# Mutating a minibinder against maize POP2

The target is the mitochondrial gamma-aminobutyrate transaminase POP2 from Zea mays.

Target sequence: GVRGPSIDPIPICRERNIVEHVNKIAPRFQEGIKAFLGSPIVGEIRGLGLILGTEFVDNKSPNDPFPAEWGVGSIFGTECEKRGMLIRVAGDNIMLSPPLIMTPNEVEEIISKFGDALKATEERIGELKSRKN

Starting binder sequence: SELLILHMQRYAQAVEEGPGPPMSKREMRLMVDAMRIVEDFAKGDERKMKRVFRALSDDDKEEVKDILRDFADYSPEVADEVNELLDILNGL

Modelled complex:
Amino acid sequence: GVRGPSIDPIPICRERNIVEHVNKIAPRFQEGIKAFLGSPIVGEIRGLGLILGTEFVDNKSPNDPFPAEWGVGSIFGTECEKRGMLIRVAGDNIMLSPPLIMTPNEVEEIISKFGDALKATEERIGELKSRKN
Amino acid sequence: SELLILHMQRYAQAVEEGPGPPMSKREMRLMVDAMRIVEDFAKGDERKMKRVFRALSDDDKEEVKDILRDFADYSPEVADEVNELLDILNGL
């Protein structure tokens, strides 16, 4: 007969389970990160699922880039790294691409760390503007 | 399919984490554009997908197609779907 109560059936598809998981957590992740569009130094946040790109600009204007020598994207990346969050930096653009299997608690941690790193970056920019006289 | 979106996310992460040179600003932007095109195609919104692609410059169109070709090579599980998308884009 059919016997094997201690052995579960092979999952329908591990990848399908990951898809369902991402669909469940991505709305909160995107909403949480996109809330930082309120920052005076964030111009754009866009992406797919759990992958979001952020562009840093002065006065929320694509015509007002920060001086390249300030390295604003790198400042943000360093602040993320201090908090255990590695991101990709290309000029003043960054890409956030956390593990697709992250938990809802980890989503909230990433949102919090992003916000803290952003605040530290805003403070650093304020210092740079003051020194420029 | 939903698997197409998942595998595109995995591919984008693999490019970011890979041993090659870091993505330039343009390459990062075009990766995001490629992801949008894949998402629209996977959801059956071919009109929106075509509109996004048609808005790209000729050079950016070719780079997005190169990204998708590399994605298909990376993700054989969804390569047939990616090649179907590429056939559509090549007709635009």

Every structure and binding outcome described here is computed rather than measured.

## K25T/M35R

For K25T/M35R, the predicted binding verdict is unfavorable against the starting design, our first reference. In the binder's second helix, K25 grazes target A90 and N93, while M35 rests against target L48 and I51. The mutant cannot be placed reliably, so its contacts are unknown. A charged arginine probably suits that hydrophobic pair poorly, though either mutation could be responsible.

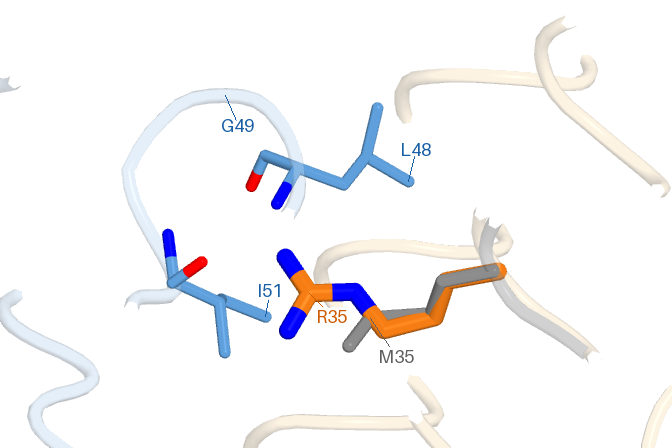
M35R laid onto the earlier design's pose, with the old side chain gray, the new one orange, and target L48, G49 and I51 blue. Throughout, dashed lines are the polar contacts of just the one model drawn; the text goes by what most predictions agree on, which may be fewer bonds.

## R10G

Checked in silico, R10G looks like a downgrade. R10, in the binder's first helix, forms a salt bridge with target E15, and with glycine there, no dependable pose emerges. Removing the charge without a replacement may be the cause, as may glycine's tendency to loosen a helix.

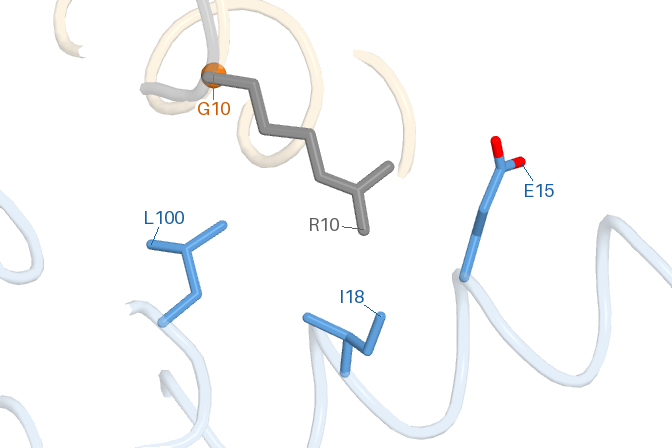
R10G with target E15, I18 and L100.

## S24E/E39W

With S24E/E39W, modelled target engagement is reduced relative to the reference. Binder S24, in a loop, brushes target A90, and E39 in helix 2 lies against target L48. Both replacements are larger and might crowd the interface, but the mutant's placement is too uncertain to tell.

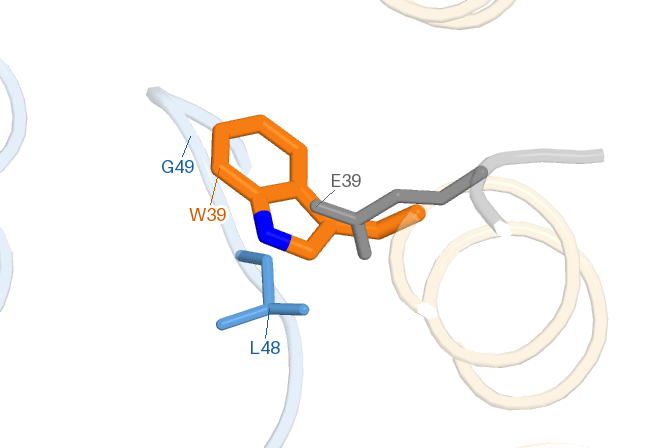
E39W with target L48 and G49.

## A12V

The predicted effect of A12V on binding is strongly favorable. Alanine in binder helix 1 scarcely reaches target I51, whereas valine packs against it. The two added methyl groups probably fill a gap and bury more hydrophobic surface. Because the mutation comes alone, the gain can be assigned to it, and this mutant becomes the reference.

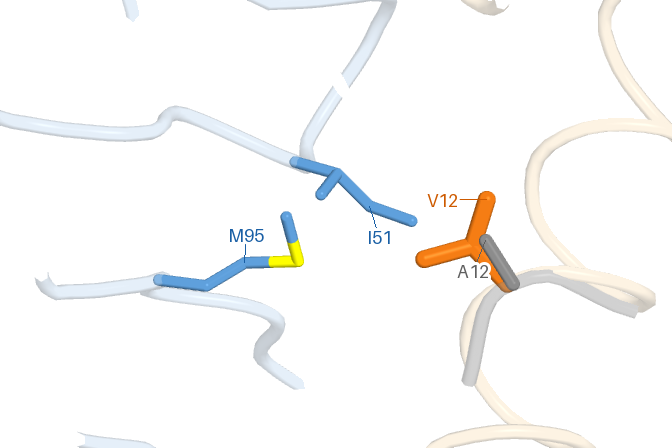
A12V with target I51 and M95.

## R29E/V38L

Modelled against the target, R29E/V38L shows a large loss in affinity. Both helix 2 positions start at the margin of the interface, R29 just touching target N93 and V38 just touching target L48. The mutant has no trustworthy pose, and such faint contacts do not explain so large a drop.

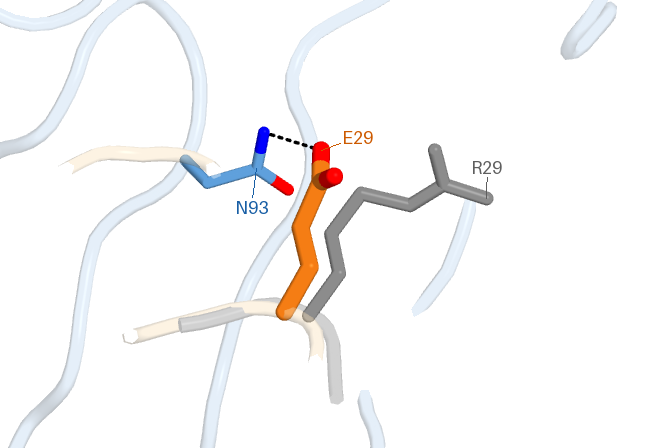
R29E with target N93.

## S24Y/K25M

Once S24Y/K25M is made, the predicted interaction is severely undermined. Binder S24 and K25 lightly touch target A90, with K25 also near target N93, and the mutant finds no convincing placement. Greasier side chains may be unwelcome where the loop enters helix 2, or the lysine's charge may matter. The A12V design remains the reference.

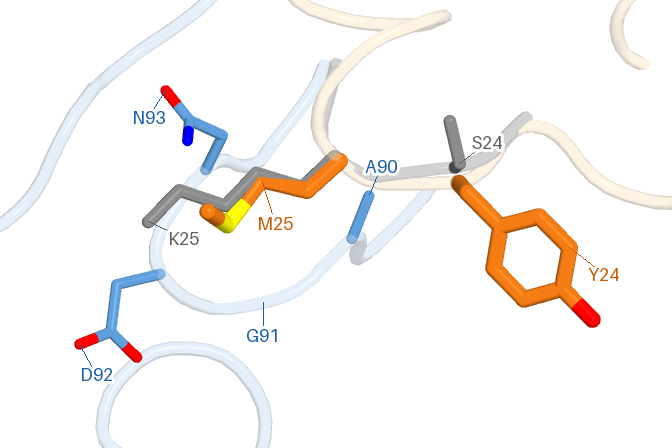
S24Y/K25M with target A90, G91, D92 and N93.

## L6F/Q13F

For L6F/Q13F, the computed verdict is unfavorable. In binder helix 1, F6 keeps leucine's contacts with target E15, I18 and V19 and adds L100. Binder F13 lies against target S97, P98 and L100 but gives up glutamine's hydrogen bond to the P98 backbone.

Elsewhere, binder R10 loses its salt bridge to target E15, and binder E2 and E16 lose their packing against target V19 and M95, respectively. The bulky rings may gain local contact at the expense of how the whole helix sits.

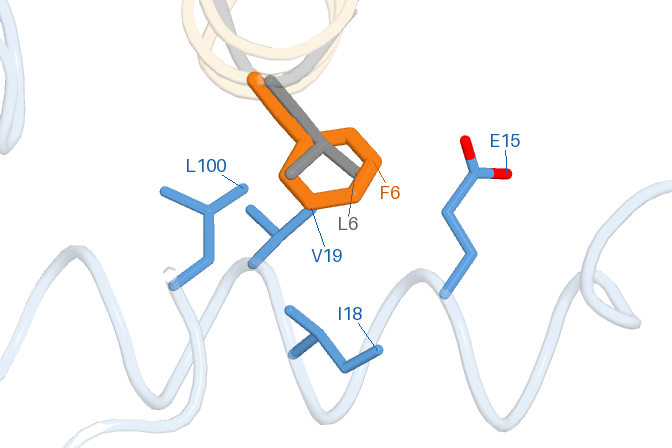
L6F with target E15, I18, V19 and L100.

## R36L/E39H

Checked in silico, R36L/E39H looks like an upgrade. In helix 2, binder R36 holds its positive charge close to that of target R46. Leucine keeps the packing against R46 and also reaches target G47, while binder H39 rests on target L48 as the glutamate does.

Relief of repulsion is a plausible reason, although binder R29 now approaches target R46 with its own positive charge. Binder L3 also gains contact with target R16. Both mutations join A12V in the new reference.

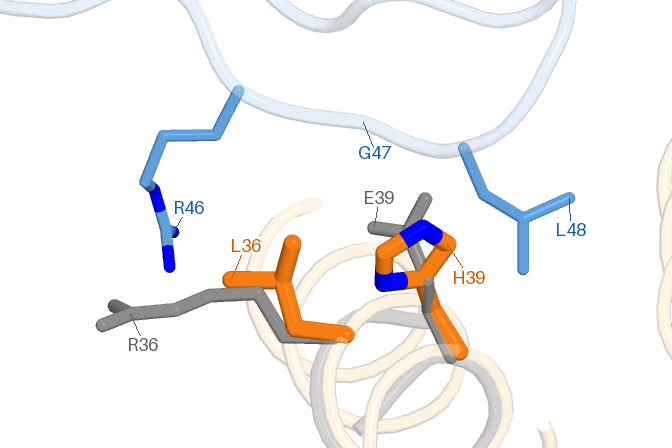
R36L/E39H with target R46, G47 and L48.

## L36E/H39G

With L36E/H39G, predicted target engagement improves on the reference. Binder E36 gives up leucine's contact with target G47 but still lies along target R46, now forming a salt bridge with it. Binder G39 hardly touches target L48. Elsewhere, binder K25 settles against target N93, and binder Q9 leaves target L48.

Position 36 has gone from like charge to neutral to opposite charge, suggesting that complementing target R46 helps. Position 39 changes at both steps, however, so the credit cannot be divided. This mutant becomes the reference.

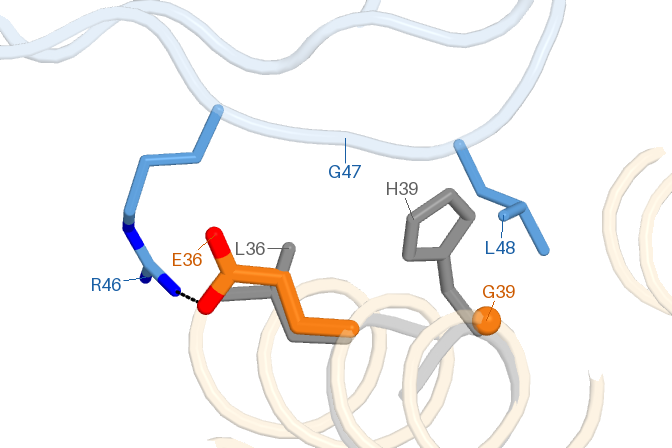
L36E/H39G with target R46, G47 and L48.

## E16D

The computed effect of E16D on binding is essentially null. In helix 1, binder E16 packs against target R88 and M95, with a backbone hydrogen bond to R88 and another hydrogen bond to target S97. The shorter aspartate keeps the packing but exchanges those bonds for a salt bridge to R88, and binder V12 gains contact with target M95. The trade appears even, and the reference keeps E16.

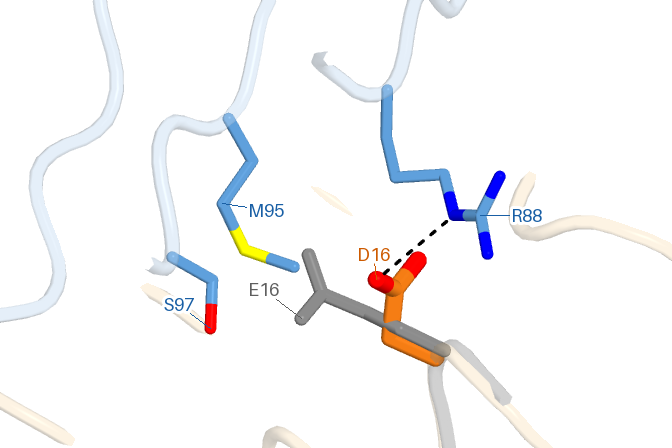
E16D with target R88, M95 and S97.

## Q9V/R29D

Modelled against the target, Q9V/R29D shows a steep loss in affinity. From helix 1, binder Q9 reaches target G49, I51 and L100 and hydrogen-bonds to the backbone of target L50. The shorter valine packs only against target L48 and I51.

In helix 2, D29 replaces a glancing contact with target R46 by a hydrogen bond to target N93, and binder K25 gains a salt bridge to target E55. Lost reach at position 9 may outweigh these additions, but both mutants with an acid at position 29 fare very poorly, so R29D is also suspect.

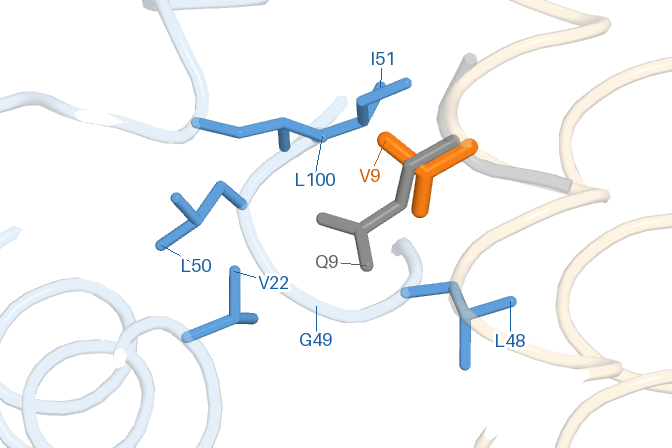
Q9V with target V22, L48, G49, L50, I51 and L100.

## Q13L/E17Q

Once Q13L/E17Q is made, the predicted interaction is about the same as in the reference. In helix 1, L13 trades glutamine's hydrogen bonds to the backbone of target S97 and P98 for packing against target I51, S97 and L100. Binder position 17 only skims target R88 either way. Nonpolar contact seems to compensate for the lost bonds, and neither mutation is kept.

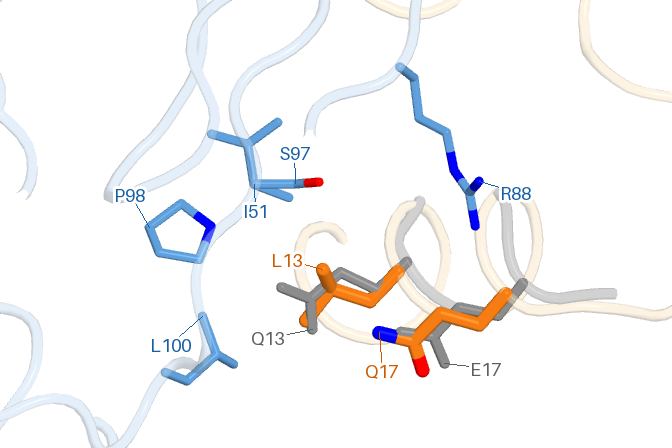
Q13L/E17Q with target I51, R88, S97, P98 and L100.

## I5V/K25R

For I5V/K25R, the predicted binding verdict is neutral. V5 in helix 1 retains isoleucine's contact with target L48. Binder R25 keeps lysine's packing against target A90 and N93, adding contact with D92, a hydrogen bond to N93 and a salt bridge to E55. Polar groups must shed water to pair up, which may cancel the benefit. The reference stands.

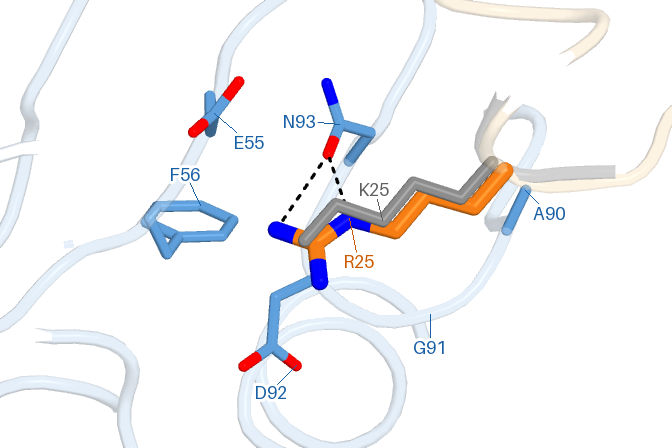
K25R with target E55, A90, D92 and N93.

## E2G/Q9M

Checked in silico, E2G/Q9M looks like a wash. Near the start of helix 1, G2 loses most of glutamate's contact with target V19. Binder M9 lacks the hydrogen bond to target L50, but still reaches target G49, I51 and L100 and adds packing against V22 and L50. Taken with the valine mutant, this suggests that length matters more at position 9 than the hydrogen bond. Neither mutation is carried forward.

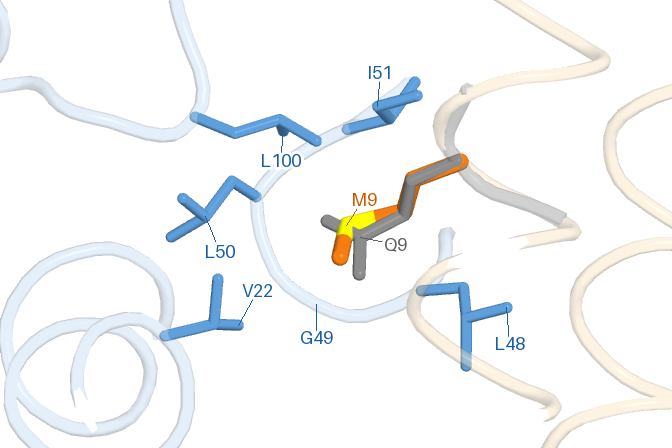
Q9M with target V22, G49, L50, I51 and L100.

## L3R/R10I

With L3R/R10I, modelled target engagement is comparable to the reference. Isoleucine at binder position 10 loses the salt bridge to target E15 and only grazes the target's I10 and L100. Two helical turns earlier, R3 replaces leucine's faint contacts with target E15 and V19 by packing and a salt bridge at E15. Binder E77, in a loop, also no longer holds its like charge near that glutamate. One arginine apparently substitutes for the other, and the reference is unchanged.

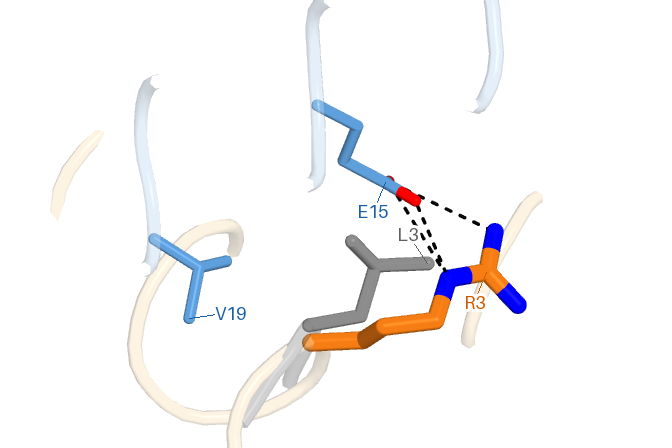
L3R with target E15 and V19.

## E2D/E17Q

The predicted effect of E2D/E17Q on binding is negligible. In helix 1, D2 rests on target V19 as E2 does, and position 17 still barely reaches target R88. These conservative mutations leave the contacts much as they are, and neither is adopted.

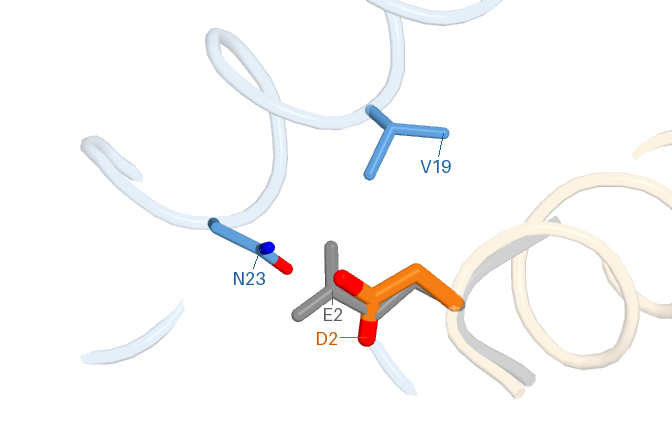
E2D with target V19 and N23.

## A12V/R36E/E39G

The best design overall differs from the start by A12V/R36E/E39G. It is predicted to bind far better, with a confidently modelled interface.

Final binder sequence: SELLILHMQRYVQAVEEGPGPPMSKREMRLMVDAMEIVGDFAKGDERKMKRVFRALSDDDKEEVKDILRDFADYSPEVADEVNELLDILNGL

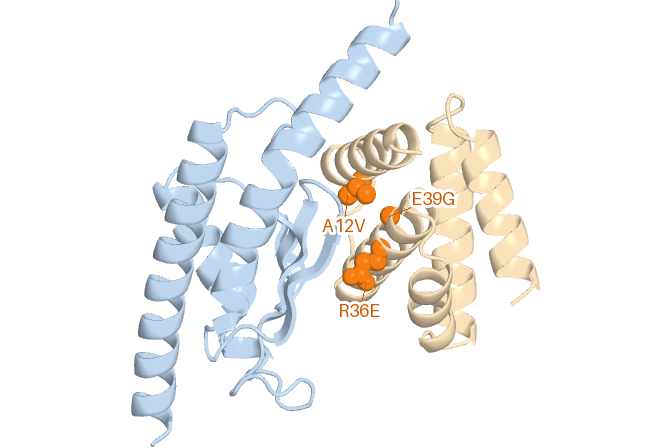
The whole final complex, with the target pale blue, the binder pale orange, and side chains that differ from the start as orange spheres.

## What this target wants from a binder

The predictions favor a hydrophobic center, with binder I5, M8, V12 and M35 covering target L48 and I51, and binder M23, M28 and M31 gathered around target M95. Valine at position 12 is the one gain traced to a single mutation. Nearby, position 9 appears to need a long side chain such as glutamine or methionine, position 13 accepts glutamine or leucine, and position 16 takes either acid beside target R88.

Around that center, the models favor complementary charges: binder D33 and E36 facing target R46, an arginine at position 10 or perhaps 3 facing target E15, and lysine or arginine at position 25. Position 39 can do without a side chain, at least alongside E36.

The predictions disfavor glycine at binder position 10. On the weaker evidence of paired mutations, they also argue against arginine at 35 or 36, acids at 29, valine at 9, larger residues at 24, and phenylalanines at 6 and 13 together.